# Editing a minibinder against calmodulin

Target, calmodulin: MTHLYDLQEFKEAFALFDKDGDGTITIKELGMVMRSLGQNPSQQDLKEMIKEVDFDGNGMIDFNEFLALMANKLRDTDLEEEYITAFKIFDRDGDGLLSAQELKHVLINMGEKLSDQDVEDMIHEVDSDGDGQITLEEFIKLLNWK

Starting binder: SKKLKRLKREEIRAILLYLVFAAAYEYRIRKAAEDGDEELLMKNIVDYYWIVMWHLANIILAAKKVEEAMEEEEEEEEGGGGNN

Computed backbone of the complex, before any changes:
Amino acid sequence: MTHLYDLQEFKEAFALFDKDGDGTITIKELGMVMRSLGQNPSQQDLKEMIKEVDFDGNGMIDFNEFLALMANKLRDTDLEEEYITAFKIFDRDGDGLLSAQELKHVLINMGEKLSDQDVEDMIHEVDSDGDGQITLEEFIKLLNWK
Amino acid sequence: SKKLKRLKREEIRAILLYLVFAAAYEYRIRKAAEDGDEELLMKNIVDYYWIVMWHLANIILAAKKVEEAMEEEEEEEEGGGGNN
């Protein structure tokens, strides 16, 4: 059960979006945070996002609305289906294998505080024969690491 | 340290989860657009942005925990006066 861990994660994530700390997220704040994270939603996209939770139409989202929205979206997600779908996309050749070298490059680029050695150690633990190829099962093992 | 190693694993997992969901939703969005299903297309775009933002936030938070743990270990080494 991960319910208690999810609550703290939701609180911390909401605090990242609530730039002025007033307990709400406006359409403007949502757009600013998304662009700072490299996303480029249109104004229509932002309106549709807020529409899901903005009961009174005031263009603001409080924490309880955010929590309810995200809890539902995450609960409705079939993680195994997501892993399989993503692996098929990453497997450009369709051979059931993902290049460990390509995975290393992505992780190093996104993990600002991760050294090359950190990433190599993690991949080595799941690449059972050391052949530089990662199966779907090995990929899922990385995602389920505790 | 074991704490630092665990936190780095958590950062890596957060990155992998982001990559998984971004890829899966990008696929769904492309498929809905190809099918001309405008309702599904908008639903997938909205879900993409919420879910991807969630996972990007988790990467930021995981990276901060690694940074804090690295600073704690650096302070302990300086305060201890020795390095082995």

Every structure and outcome here is a prediction, with no binding measurements behind it.

## 1. What follows from changing binder arginine 9 to tyrosine and methionine 42 to glutamine?

Result: The candidate is computed to be neutral, so the starting binder remains the running best. In the first helix, Tyr9 still lies against target Met122 and Trp145 but lacks arginine's salt bridge to Glu125. In the second, Gln42 adds a hydrogen bond to target Glu48.

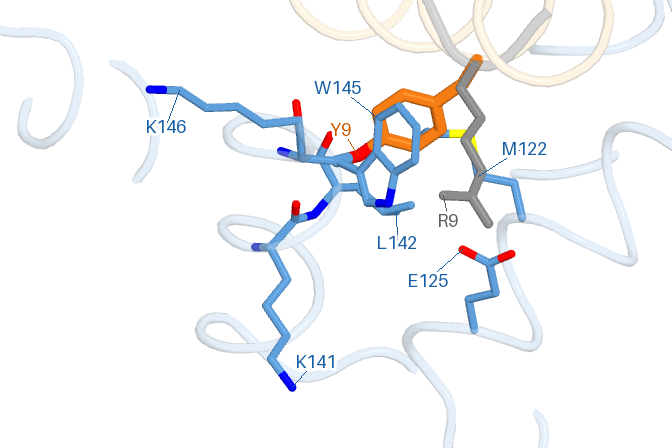
Arginine 9 (gray) to tyrosine (orange), with target Met122, Glu125 and Trp145 in blue. The close-ups each come from a single predicted structure, whose polar contacts are dashed; the text goes by what most predictions agree on, which may be fewer bonds.

## 2. How do phenylalanine 21 to tyrosine and aspartate 47 to proline fare?

Result: These edits are expected to hurt and are dropped. Tyr21 keeps the same target neighbors, Thr77, Leu79 and Glu82. Pro47 removes a like-charge pairing with target Glu52, but also the salt bridge to Lys73. Lacking a backbone NH, proline may disturb the second helix too.

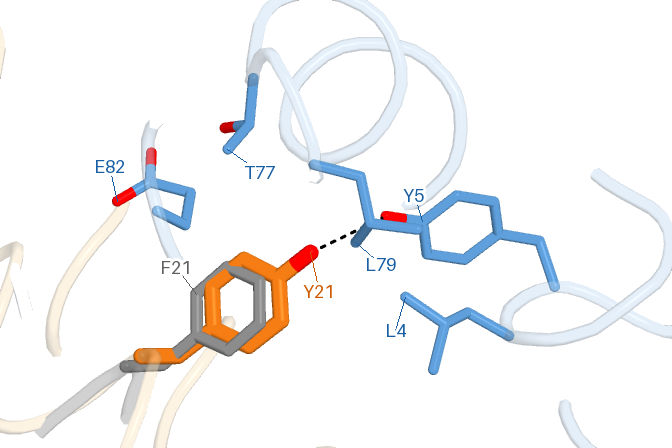
Phenylalanine 21 to tyrosine, with target Thr77, Leu79 and Glu82.

## 3. What about valine 46 to histidine and lysine 65 to leucine?

Result: No real change is predicted, and the running best stands. His46 retains target Glu48 and Met49 while hydrogen bonding to Asp45. Leu65 settles against target Glu9, which binder Trp54 no longer touches.

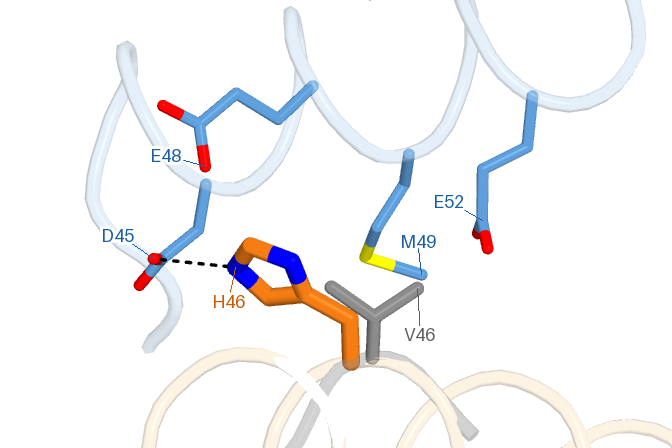
Valine 46 to histidine, with target Asp45, Glu48 and Met49.

## 4. What do lysine 8 to arginine and arginine 28 to lysine do?

Result: The pair is computed to be neutral and is left behind. Both edits conserve positive charge, preserving the salt bridges to target Asp118 and Glu82, respectively. Arg8 exchanges contact with target Leu114 for a hydrogen bond to the Lys113 backbone.

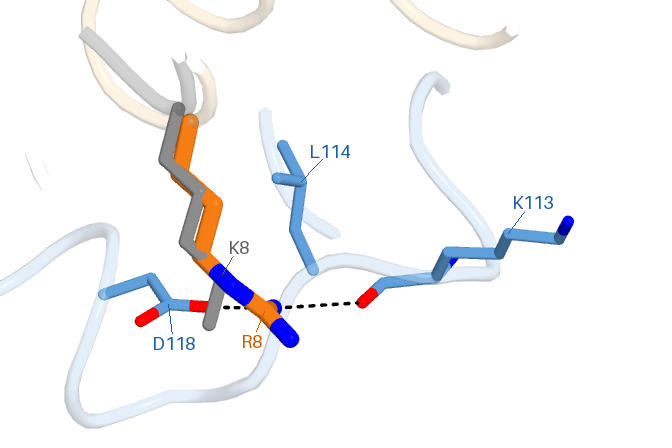
Lysine 8 to arginine, with target Lys113, Leu114 and Asp118.

## 5. How does a candidate with glutamate 11 to lysine and tyrosine 25 to histidine compare?

Result: It is expected neither to help nor to hurt, and is not kept. Lys11 stays against target Leu114 and reaches further along that loop, touching Gly111 and hydrogen bonding to the Glu112 backbone. Position 25, previously without a stable contact, only grazes target Glu82.

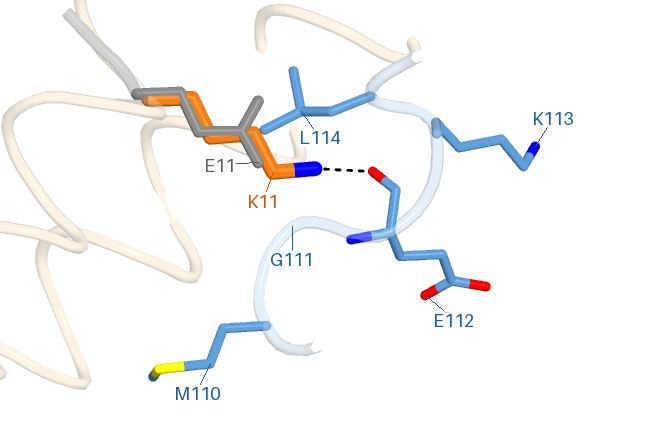
Glutamate 11 to lysine, with target Gly111, Glu112 and Leu114.

## 6. What comes of phenylalanine 21 to tyrosine with isoleucine 45 to valine?

Result: The computed effect is negligible, leaving the running best in place. Tyr21 loses target Thr77 but holds Leu79 and Glu82, while position 45 merely brushes target Asp45 either way. Since tyrosine is tolerated here, proline looks the likelier cause of candidate 2's setback.

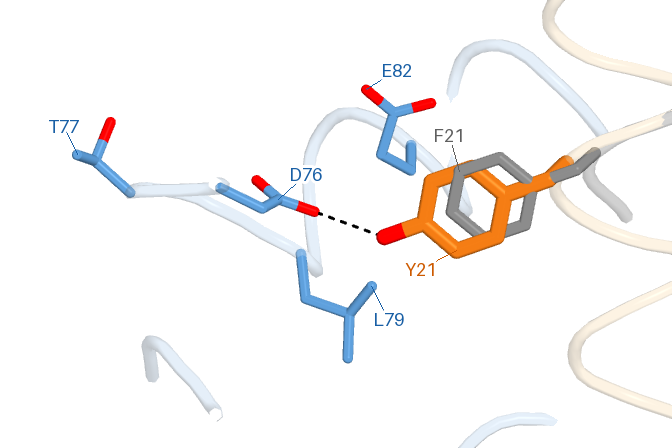
Phenylalanine 21 to tyrosine, with target Thr77, Leu79 and Glu82.

## 7. What if glutamate 11 goes to aspartate and glutamate 67 to arginine?

Result: This candidate is computed to be neutral and is set aside. The shorter Asp11 hardly reaches target Leu114. Position 67 rests on target Lys113 despite its reversed charge, suggesting that charge matters little there.

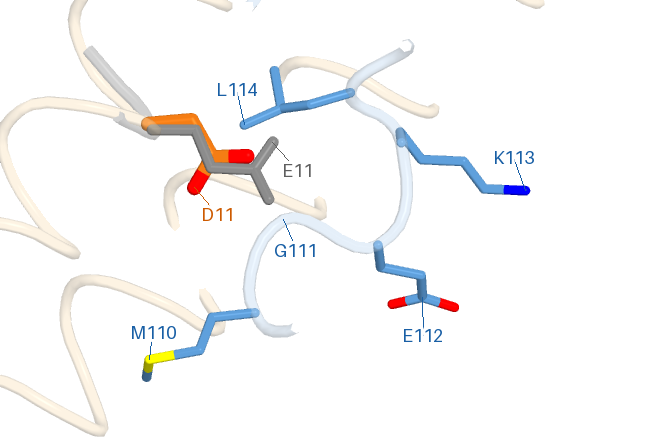
Glutamate 11 to aspartate, with target Gly111 and Leu114.

## 8. How do glutamate 11 to tyrosine and tyrosine 27 to aspartate perform?

Result: Little difference is expected, so neither carries forward. Tyr11 extends beyond target Leu114 to Gly111 and Lys113 and hydrogen bonds to the Glu112 backbone. Asp27 still meets target Ile89 without a ring. Position 11 seems indifferent to both size and charge.

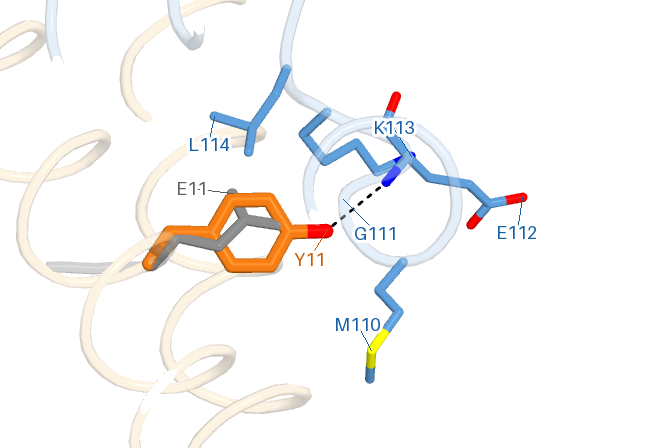
Glutamate 11 to tyrosine, with the target loop from Gly111 to Leu114.

## 9. What is the effect of alanine 23 to serine and tyrosine 49 to alanine?

Result: The combination is computed to be unfavorable and is discarded. Ser23 loses target Ala86 and brings a hydroxyl beside nonpolar Ile89 and Phe90. Ala49 keeps target Met34 and Met49 but falls short of Gln39, Pro41 and Asp45. Either the misplaced polarity or the lost reach could be responsible.

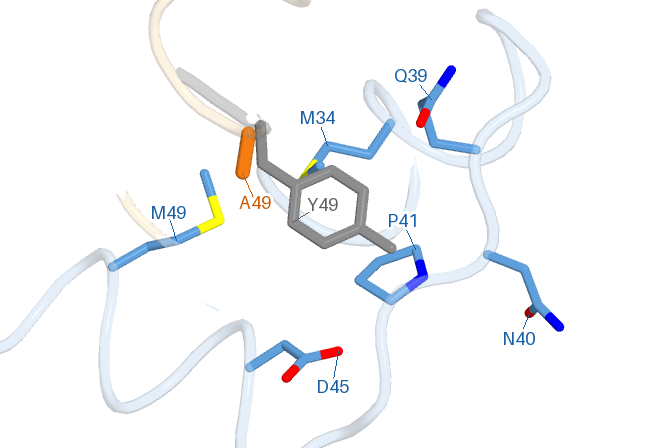
Tyrosine 49 to alanine, with target Met34, Gln39, Pro41, Asp45 and Met49.

## 10. Where do glutamate 11 to aspartate and tyrosine 49 to arginine lead?

Result: The prediction is essentially unchanged, as is the running best. Asp11 maintains contact with target Leu114. Arg49 gives up target Met34, Gln39 and Pro41 but keeps Met49 and forms a salt bridge to Asp45, which may offset the lost packing.

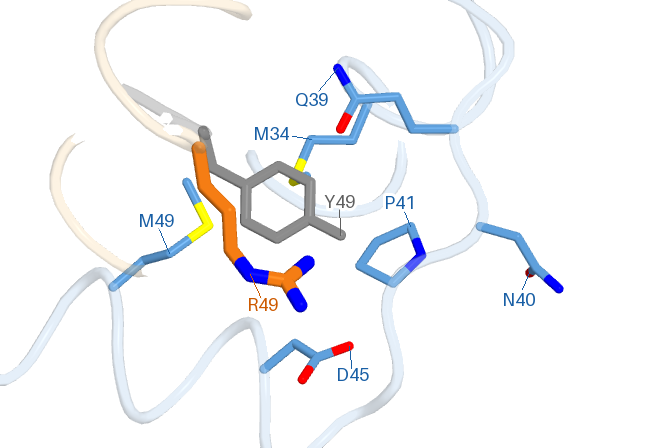
Tyrosine 49 to arginine, with target Met34, Asp45 and Met49.

## 11. What happens with lysine 8 to glutamate and arginine 9 to glutamate?

Result: The edits are computed to be neutral and are not adopted. The salt bridges to target Asp118 and Glu125 vanish, and Glu8 puts a like charge near Asp118. Packing against target Leu114, Met122 and Trp145 persists, so these bridges appear dispensable.

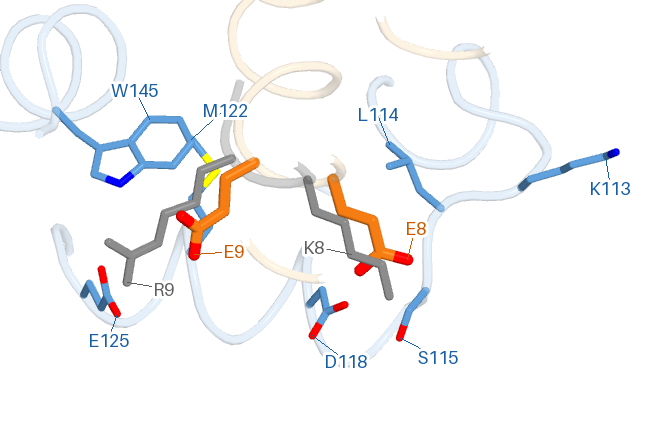
Lysine 8 and arginine 9 to glutamate, with target Leu114, Asp118, Met122, Glu125 and Trp145.

## 12. What do leucine 17 to phenylalanine and tyrosine 49 to arginine bring?

Result: Neither gain nor loss is expected, and the running best holds. Phe17 stays on target Leu143 and trades Tyr83 for Leu4. Arg49 again pairs with target Asp45, this time retaining Met34 and Pro41 as well as Met49.

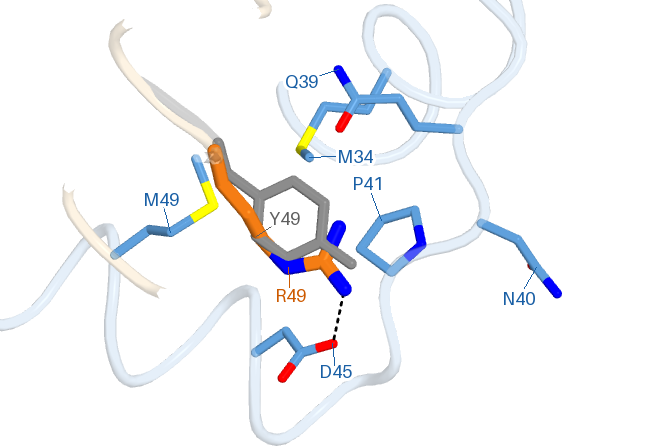
Tyrosine 49 to arginine, with target Met34, Pro41, Asp45 and Met49.

## 13. How does the binder respond to leucine 17 to histidine and leucine 56 to serine?

Result: These edits are expected to help, and both enter the running best. His17 preserves packing on target Tyr83 and Leu143 and adds a hydrogen bond to Tyr83, something neither leucine nor phenylalanine side chains can make. Ser56 keeps target Leu37 but leaves Gln39, against which binder Tyr48 now packs. The new bond is a plausible cause, though neither edit is tested alone.

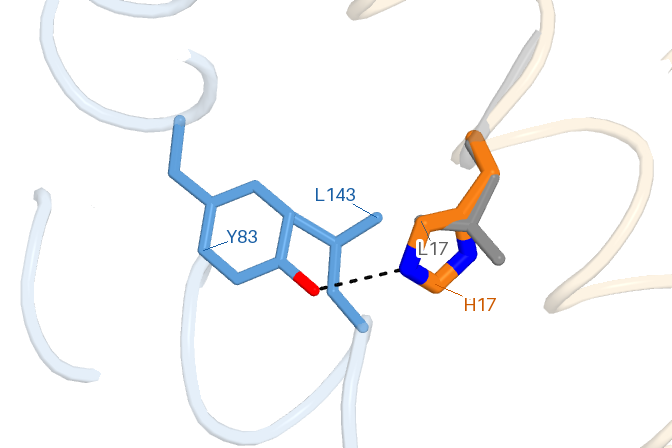
Leucine 17 to histidine, with target Tyr83 and Leu143.

## 14. What follows from leucine 16 to histidine and arginine 28 to alanine?

Result: This candidate is computed to be strongly unfavorable, and both edits are dropped. Leu16 sits among target Leu107, Leu142 and Leu143. Histidine keeps Leu142 but turns toward Tyr83 and Phe139, hydrogen bonding to the latter's backbone. A polar ring probably suits this greasy pocket poorly. Ala28 also loses the salt bridge to target Glu82, so the cost may be shared.

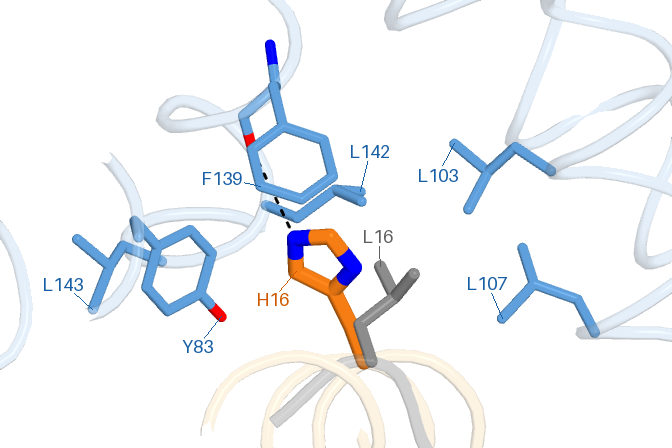
Leucine 16 to histidine, with target Tyr83, Leu107, Phe139, Leu142 and Leu143.

## 15. What about arginine 9 to tyrosine with alanine 24 to valine?

Result: The pair is computed to be favorable and joins the running best. Tyr9 keeps target Met122 and Trp145, replacing the salt bridge with hydrogen bonds to Glu125 and the Met122 backbone. Val24 spreads beyond target Thr85 to Glu82 and Ala86. The neutral candidate 1 also carried Tyr9, which hints that valine's fuller packing matters, although tyrosine lacked these hydrogen bonds there.

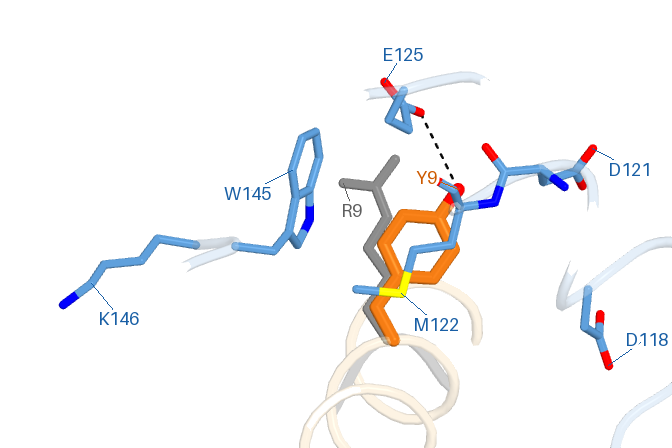
Arginine 9 to tyrosine, with target Met122, Glu125 and Trp145.

## 16. How do tyrosine 49 to asparagine and tryptophan 54 to asparagine fare?

Result: They are expected to hurt, and the running best is retained. Trp54 lies against target Glu9, Phe10, Ala13, Met70 and Leu74, whereas Asn54 offers only a hydrogen bond to the Met70 backbone. Position 49 likewise exchanges broad packing for a backbone hydrogen bond with target Gln39. The binder shifts on the target, probably because small polar side chains leave these surfaces uncovered.

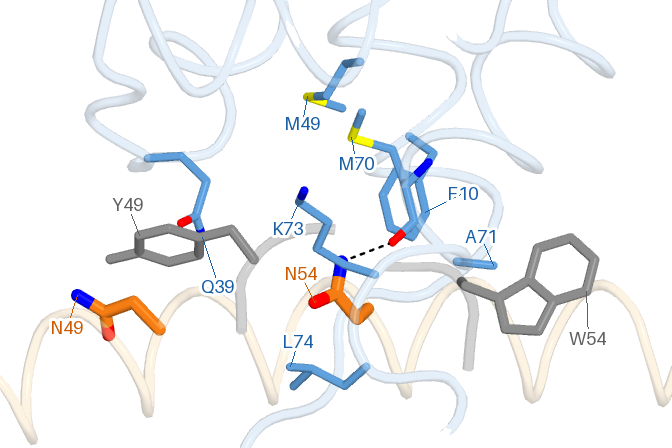
Tryptophan 54 and tyrosine 49 to asparagine, with target Phe10, Gln39, Met49, Met70 and Leu74.

## 17. What comes of tryptophan 54 to phenylalanine and asparagine 58 to glutamine?

Result: The computed outcome is neutral, so neither edit is kept. Phe54 loses target Glu9 but holds Phe10, Ala13, Met70 and Leu74, adding Tyr5 and Phe66. Position 58, previously without a lasting contact, now touches target Tyr5 and hydrogen bonds to the Glu9 backbone. A smaller aromatic ring apparently suffices at 54 in this pairing.

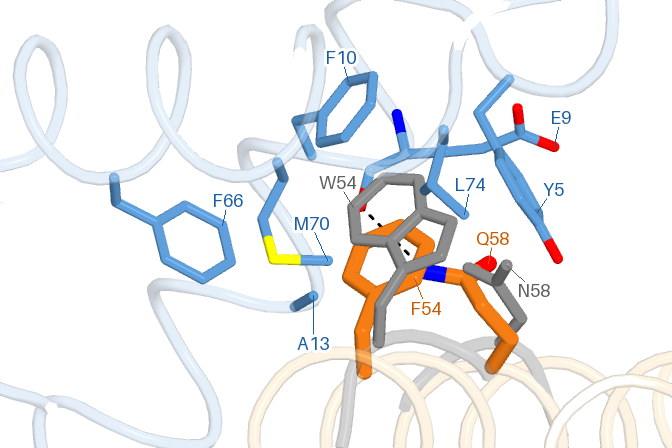
Tryptophan 54 to phenylalanine and asparagine 58 to glutamine, with target Tyr5, Glu9, Phe10, Phe66 and Met70.

## What calmodulin wants from a binder

Candidate 15 is the overall best, carrying Tyr9, His17, Val24 and Ser56. It is computed to be far more favorable than the start, with a confidently predicted interface.

Final binder: SKKLKRLKYEEIRAILHYLVFAAVYEYRIRKAAEDGDEELLMKNIVDYYWIVMWHSANIILAAKKVEEAMEEEEEEEEGGGGNN

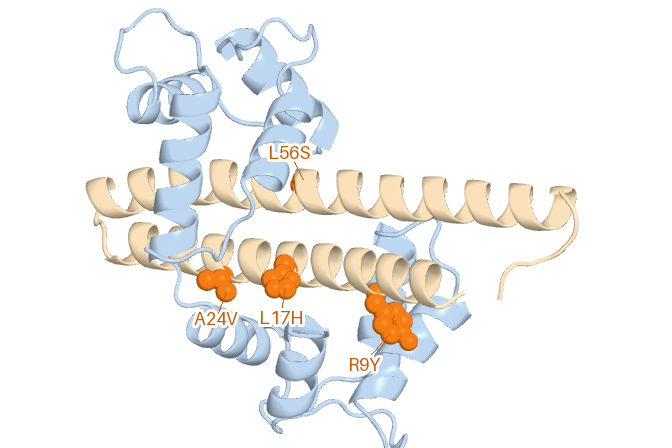
The final complex, with the target pale blue, the binder pale orange and the changed side chains as orange spheres.

The predictions favor hydrophobic side chains against both lobes of calmodulin. On the binder's first helix, Leu16 fills the target's leucine pocket, flanked by the untested Ile12, Ile15, Leu19 and Val20. Nearby, the favored choices are alanine at 23, valine at 24, and rings that both pack and hydrogen bond at 9 and 17. Position 28 tolerates either arginine or lysine opposite target Glu82.

On the second helix, the predictions favor an aromatic ring at 54 and a far-reaching tyrosine or arginine at 49. Binder Trp50 and Met53, also untested, cover the target's hydrophobic surface around Leu30. Binder positions 8, 11 and 67 tolerate reversed charges.

The predictions disfavor candidates that put polar groups at 16 or 23, remove the charge at 28, place small side chains at 49 or 54, or introduce proline at 47. Because the edits come in pairs, each of these cautions is an inference.